# Shaping a nanobody against ribosomal protein bS20

The target was small ribosomal subunit protein bS20 from unclassified Bacillota, possibly just one domain of it. All structures and changes in binding described here came from calculation, not experiment.

Target sequence: MSQIKSQKKRNITNEKARQANASQKSTLRTACKKVAKAVEDKNLTEAKELLKAAVALIDHSVSTGLQHQNTANRQKAHLMKLVYSLEVSAKAAE

Starting nanobody: EVQLVESGGGVVQPGGSLRLSCVASRITYNLLVMAWYRQTPGNQRDWLATIFIDGSTNYADSVKGRFTVSRDNAKNTVYLQMNSLRPEDTALYYCRDILRDYWGQGTLVTVSS

Modelled complex:
Amino acid sequence: MSQIKSQKKRNITNEKARQANASQKSTLRTACKKVAKAVEDKNLTEAKELLKAAVALIDHSVSTGLQHQNTANRQKAHLMKLVYSLEVSAKAAE
Amino acid sequence: EVQLVESGGGVVQPGGSLRLSCVASRITYNLLVMAWYRQTPGNQRDWLATIFIDGSTNYADSVKGRFTVSRDNAKNTVYLQMNSLRPEDTALYYCRDILRDYWGQGTLVTVSS
């Protein structure tokens, strides 16, 4: 009985950790999608502001151990490449 | 407020090499994307190379194959290795933080015999 209860408690704790990680990843994914949407809408000012917010969440995810630094760098580079492409296109149209 | 300081400029003969450095201080974020530019008197600054935080790069056709941009994220430093230098590479070289639109003061490169 004691061993069965300990394993059941551990399973519930593991499920809570999985749900918390999924929620944090969903929040991060949403922030990244907002950047992409602003780029799609050609709103450079909004895209830059949303980029800064997304970068802060990505950096936080490394400090809390949710993501490895290399993964975070790839995400940040991807977002910046989207914003950079919009900025270059806007300058060419001038 | 970010402060960018370029260094490594000097006088070199044609065919020579130089390595420029751009050190960033007072930053609260990692440098997401940095670029190198150069300027001759009376002209606009010309884009040369861009490097992203993941290490990926883009180059202007005029320097592709001769210049290599690299970065050391731990030191907040970006480098420009310039090989096979030509007299037309004589210019003031700048680094730029693209996201924040900050520029360094520039470092002068003179290629002449």

Residues are numbered sequentially along each chain, without an antibody numbering scheme.

The nanobody began against a helical surface of the target. In CDR1, L32 touched target L51, V55, K76 and M80, and V33 also met M80. In CDR2, F52 rested on target M80, K81 and Y84, and I53 on N73, K76 and A77. Binder T50 hydrogen-bonded to target Y84, while D54 and S56 held target K81 by a salt bridge and a hydrogen bond. In CDR3, R96 paired with target E87, and I98 and L99 covered parts of target L51, M80 and Y84.

## Design 1

With V33S + I98F + R100Y, predicted binding was improved, and this became the working design. Where I98 had touched target M80 and Y84, the larger F98 ring reached K48, V83, Y84 and E87. Y100 lay against target K52, whereas R100 had had no steady partner, and S33 only grazed M80. Broader CDR3 coverage may have helped, though no substitution was tested alone.

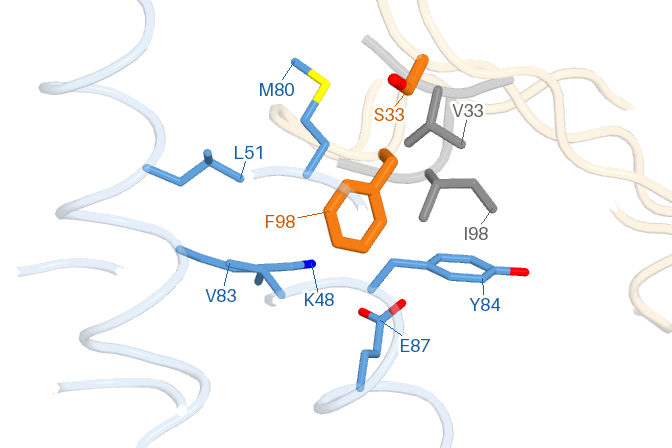
I98F and V33S near target K48, M80, V83, Y84 and E87, with old side chains gray, new ones orange and target residues blue. The close-ups each come from a single predicted structure, whose polar contacts are dashed; only those that persist from model to model count as bonds in the text.

## Design 2

F52R + L99Q was strongly disfavored by the calculation, and no reliable pose emerged. F52 had covered target M80, K81 and Y84, and L99 had touched L51, K52 and V55. Polar replacements probably suited these largely greasy patches poorly, and arginine could have repelled target K81.

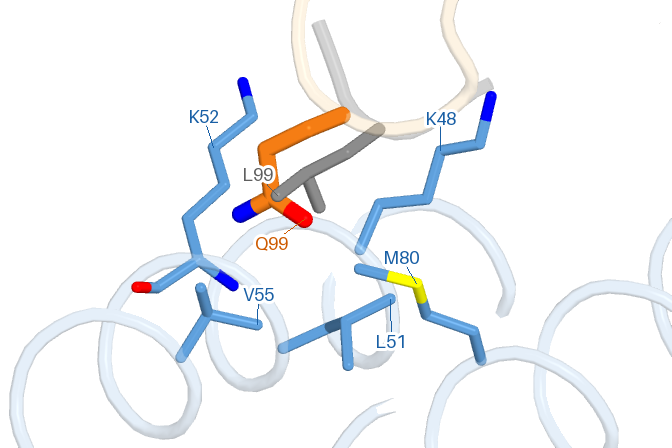
L99Q laid onto the earlier pose, beside target L51, K52, V55 and M80.

## Design 3

Predicted affinity rose with L32D + I53N, and both were carried forward. D32 kept the leucine's contact with target M80 and added a salt bridge to K76, despite lying near the like-charged target D59. N53 retained the isoleucine's contacts with target N73, K76 and A77, and binder S33 and L99 settled against M80. The new charge pair was a plausible source of the gain.

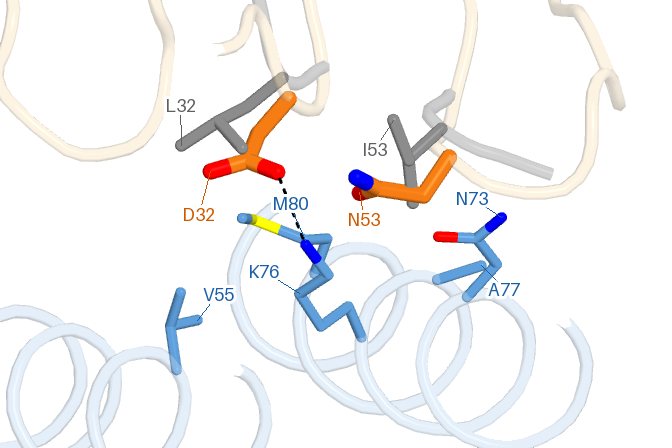
I53N and L32D beside target N73, K76, A77 and M80.

## Design 4

The predicted effect of S33I + N53D was negative. I33 touched target M80 as serine had, but D53 left N73 and K76 and scarcely reached A77. The bridge from binder D32 to target K76 also broke, as did F52's contact with M80. An extra acid evidently did not guarantee an extra charge pair, even near lysines.

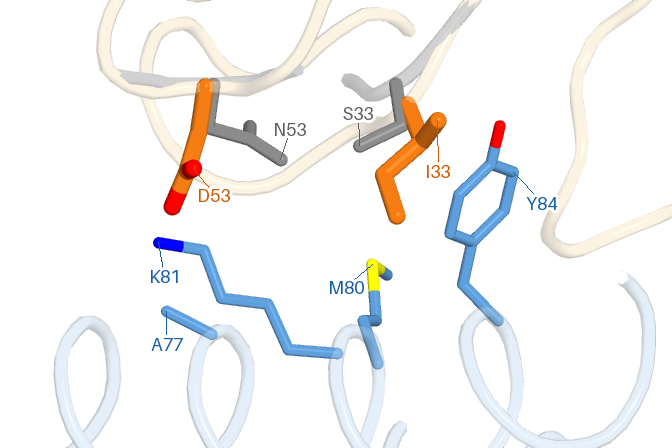
N53D and S33I near target A77, M80 and K81, with the old binder laid onto the new pose.

## Design 5

F52Y + Y100G reduced predicted binding. The tyrosine at binder position 52 gained target A77 but left Y84, while glycine gave up the contact with target K52. Target K48 also lost a hydrogen bond from F98's backbone and a salt bridge from D101, suggesting a looser CDR3.

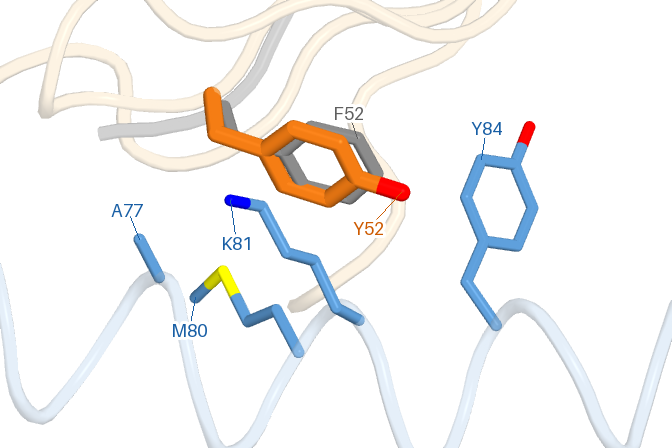
F52Y among target A77, M80, K81 and Y84.

## Design 6

For F52I + N53S + D54R, predicted affinity fell sharply, and the nanobody could not be placed with confidence. The substitutions removed the ring over target M80 and Y84, shortened the side chain against N73 and K76, and made K81's acidic partner positive. Any of these might have unsettled CDR2.

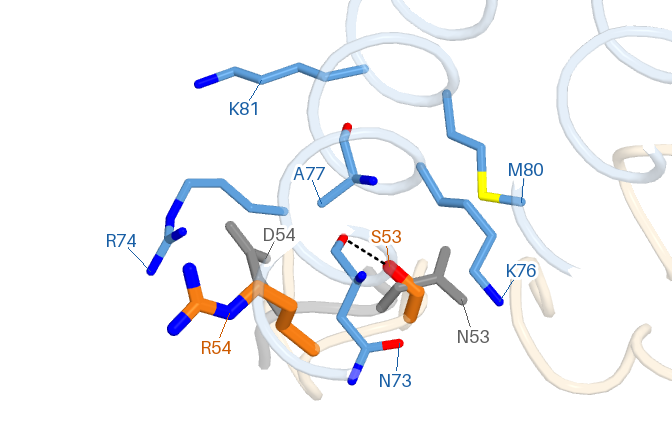
D54R and N53S near target N73, K76, A77 and K81.

## Design 7

D32W + S56K was computed to be highly unfavorable. W32 touched target K76 and M80 but could not form a salt bridge. K56 exchanged serine's hydrogen bond to target K81 for simple contact between two positive residues. Binder S33 and F52 also slipped off M80, so the added bulk apparently did not repay the lost polar pairings.

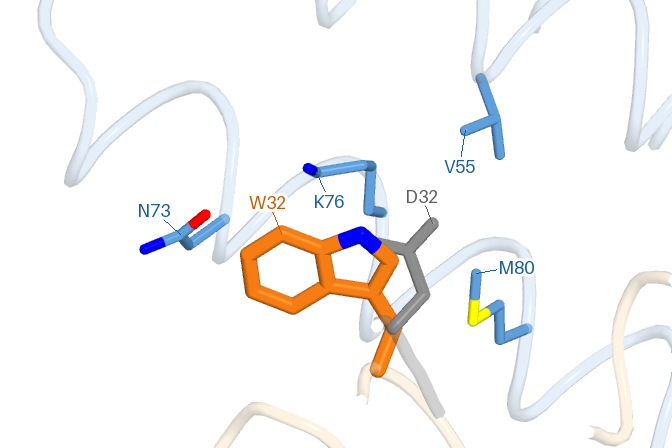
D32W beside target V55, K76 and M80.

## Design 8

The calculation weighed heavily against D32T + S33W. W33 extended beyond target M80 to L51, V83 and Y84, but binder F98 lost V83, perhaps through crowding. T32 kept M80 without bridging to K76, and binder N53 traded its packing on target N73 and K76 for a hydrogen bond to N73's backbone.

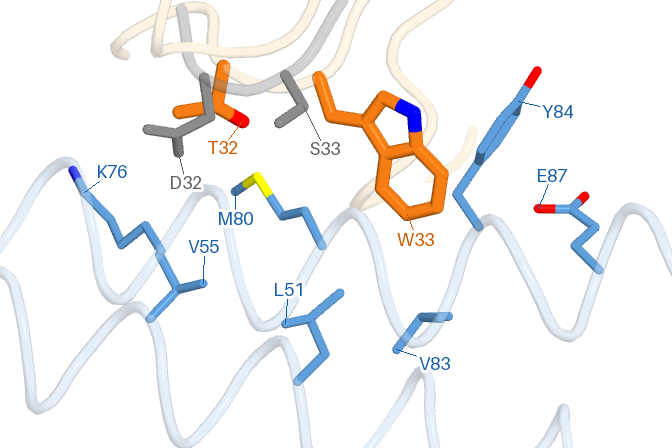
S33W and D32T among target L51, K76, M80, V83 and Y84.

## Design 9

Predicted binding was reduced by D32L + S33A + F98L. L32 touched target V55 and K76 without the salt bridge, while A33 kept serine's contact with M80. L98 held only target M80 and Y84, giving up L51, V83, E87 and the backbone hydrogen bond to K48. Leucine seemed too small to cover the ring's patch.

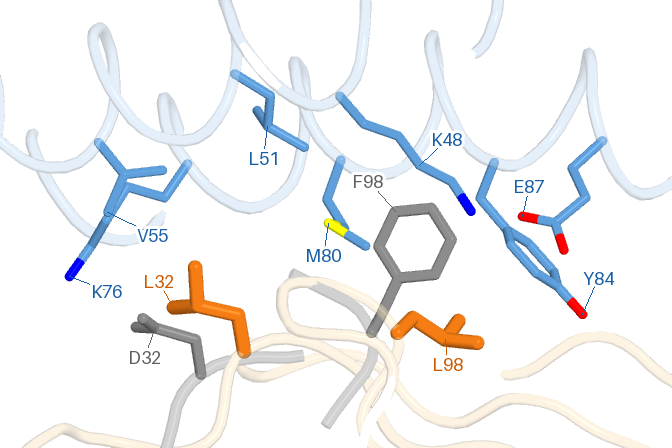
F98L and D32L near target K48, L51, K76, M80 and Y84.

## Design 10

T50L + F52Q had a large negative predicted effect. L50 still touched target Y84 but lacked threonine's hydrogen bond. Q52 bonded to the backbone of target A77, abandoning M80, K81 and Y84. Binder D54 and S56 both lost their bonds to K81, suggesting that the ring had helped position its neighbors.

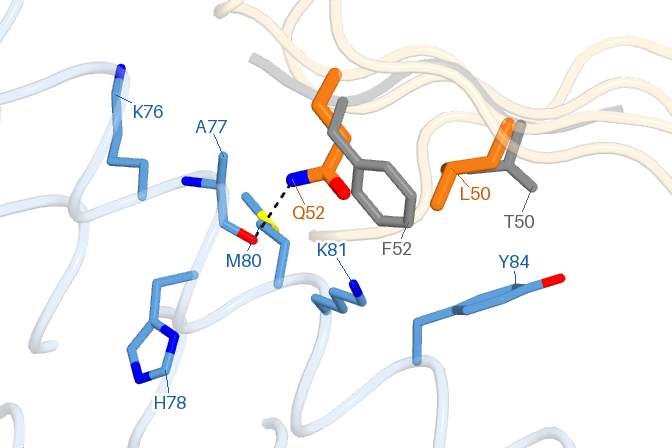
F52Q and T50L beside target A77, M80, K81 and Y84.

## Design 11

Predicted affinity fell steeply with F52Y + F98Y + L99I. Y52 kept the old contacts and added target A77. Y98 touched target K48 but lost the backbone hydrogen bond to it and the contact with M80, while I99 left L51 and K52. Binder D32 also left M80, and framework R45 gained a backbone hydrogen bond to target K91. These shifts only partly explained so large a drop.

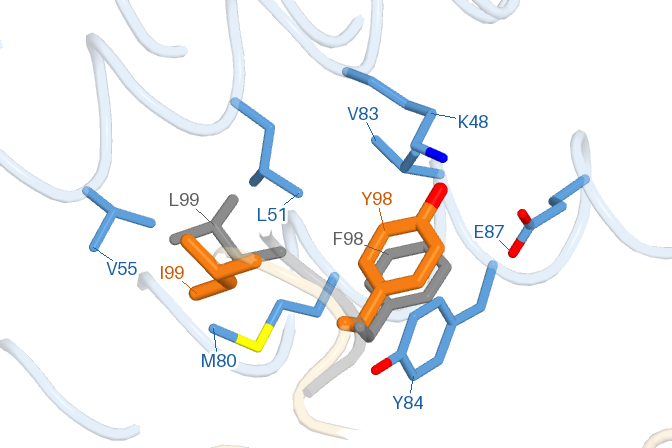
F98Y and L99I among target K48, L51, V55, M80 and Y84.

## Design 12

S33D + N53P was strongly disfavored by the calculation, leaving no dependable pose. Aspartate put a charge where serine had met the hydrophobic target M80. Proline, replacing the asparagine against target N73, K76 and A77, may have distorted the CDR2 backbone.

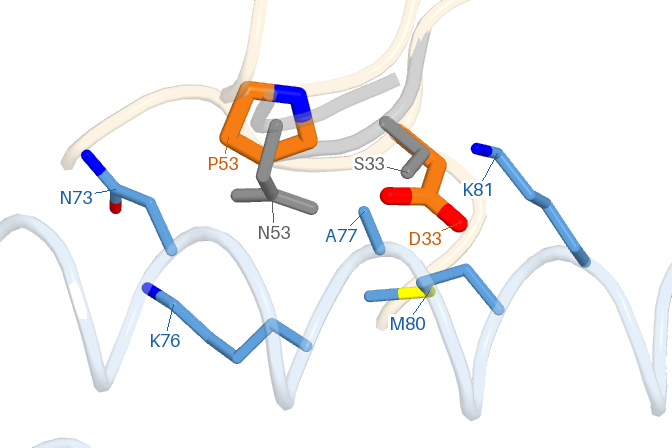
N53P and S33D laid onto the earlier pose, near target N73, K76, A77 and M80.

## Design 13

The pair F52Y + D101E was computed to be unfavorable. E101 matched aspartate, bridging to target K48 while lying near the like-charged E87. Y52 shifted from target Y84 toward A77, as in design 5. Binder D32 lost target M80 and F98 lost its backbone bond to K48, so even conservative substitutions seemed to disturb neighboring loops.

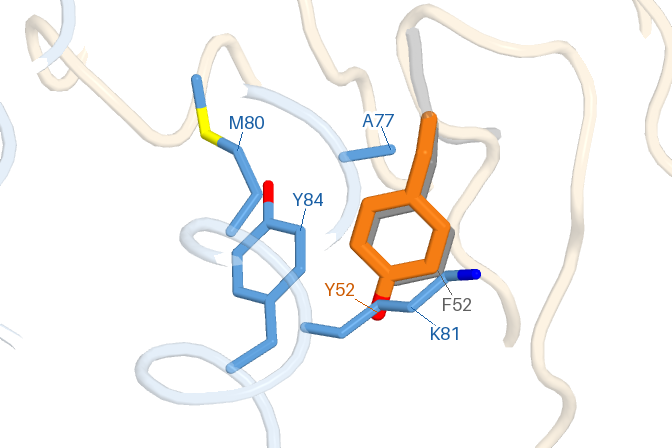
F52Y beside target A77, M80, K81 and Y84.

## Design 14

F52M + N53E greatly reduced predicted binding, and no trustworthy pose was found. Methionine was hydrophobic but lacked the flat ring that had spanned target M80, K81 and Y84. Glutamate added length and charge where asparagine had fitted beside target A77. Their separate effects remained unknown.

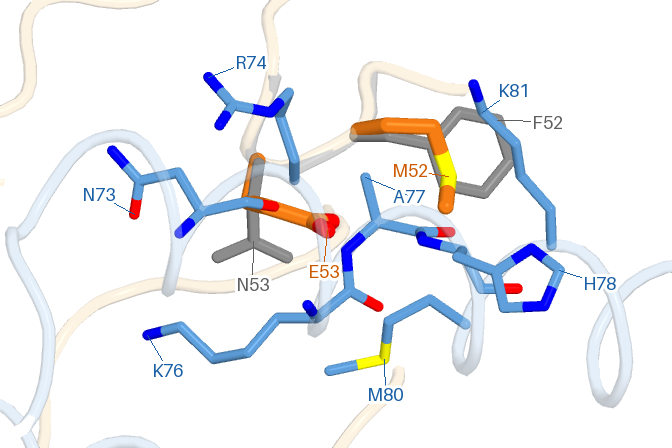
F52M and N53E laid onto the earlier pose, near target N73, A77, M80 and K81.

## Design 15

The predicted effect of D32M + L99Y was strongly negative. M32 forfeited the bridge to target K76 and only brushed M80. Y99 kept target K52, V55 and M80 but lost L51, and neighboring F98 lost its backbone bond to K48. The ring may have fitted this patch less well than leucine.

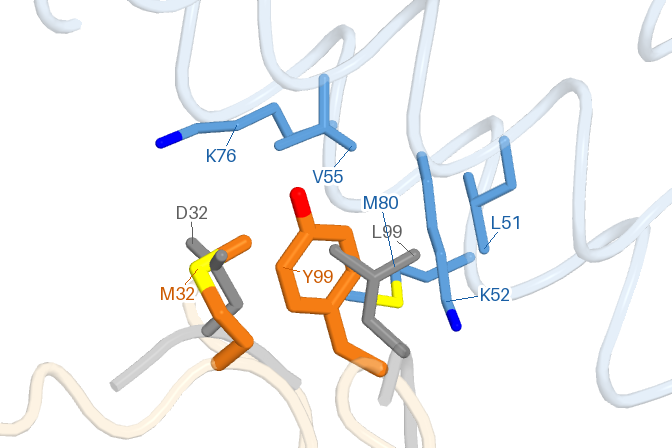
L99Y and D32M near target L51, K52, V55, K76 and M80.

## Design 16

With D32L + D54Q, predicted affinity fell a long way. L32 still touched target K76 and M80, and Q54 still touched A77, but the salt bridges to K76 and K81 were gone. Binder N53 also left target N73 and K76. Neutral side chains apparently could not stand in for both acids.

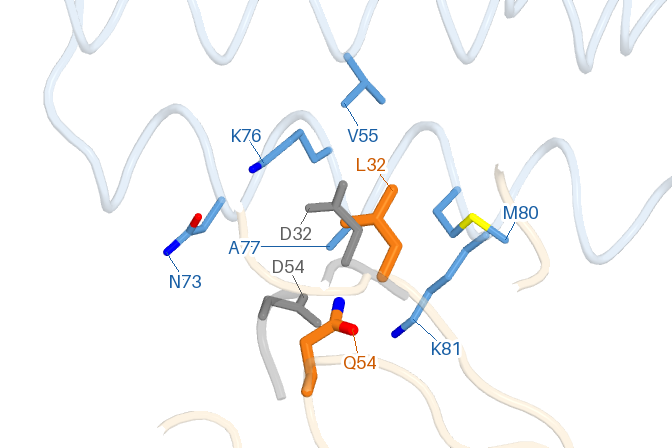
D54Q and D32L beside target K76, A77, M80 and K81.

## Design 17

T50I + S56T was favored by the calculation and became the working design. I50 stayed against target Y84 without threonine's hydrogen bond, and binder N58 supplied one instead. T56 preserved the hydrogen bond to target K81, while binder F98 left E87. Adding nonpolar surface while keeping both target residues hydrogen-bonded may have accounted for the gain.

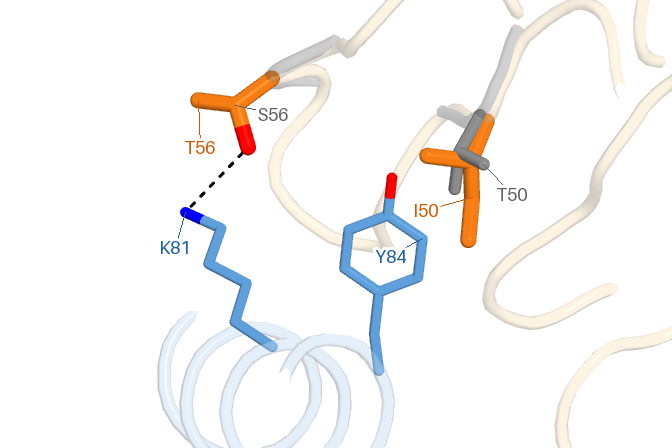
T50I and S56T beside target K81 and Y84.

## The resulting nanobody

Design 17 was the best overall, combining the substitutions of designs 1, 3 and 17. Its interface was modelled confidently, and its predicted binding was far better than at the start.

Final sequence: EVQLVESGGGVVQPGGSLRLSCVASRITYNLDSMAWYRQTPGNQRDWLAIIFNDGTTNYADSVKGRFTVSRDNAKNTVYLQMNSLRPEDTALYYCRDFLYDYWGQGTLVTVSS

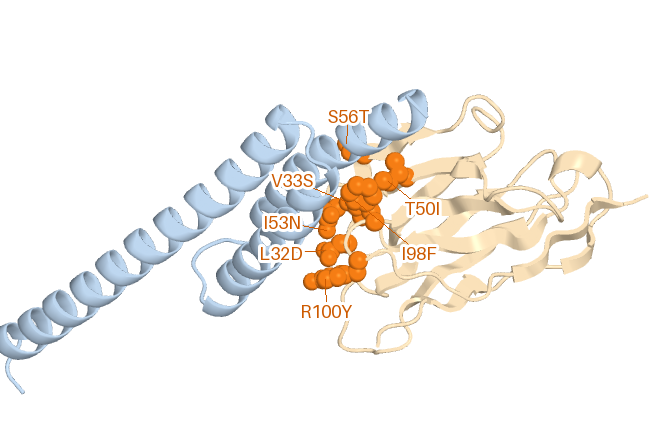
The final complex, with the target pale blue, the binder pale orange and side chains that differ from the start as orange spheres.

## What the target wanted

The predictions favored hydrophobic cover over target M80, V83, Y84, L51 and V55. The binder supplied it with phenylalanines at 52 and 98, isoleucine at 50 and leucine at 99, with Y100 resting on target K52. A small serine at binder position 33 fitted beside M80.

Around that center, the calculations favored binder acids facing target lysines: D32 with K76, D54 with K81 and D101 with K48. Binder R96 paired with target E87. Neutral polar residues completed the rim, with N53 against target N73, K76 and A77, T56 bonded to K81, and N58 bonded to Y84.

The predictions argued against replacing F52 (even with tyrosine), D32 or L99, and against positive charges facing target K81, bulk or charge at binder position 33, and acids or proline at 53. Because substitutions always came in groups, these preferences were inferred from patterns and were not established for single residues.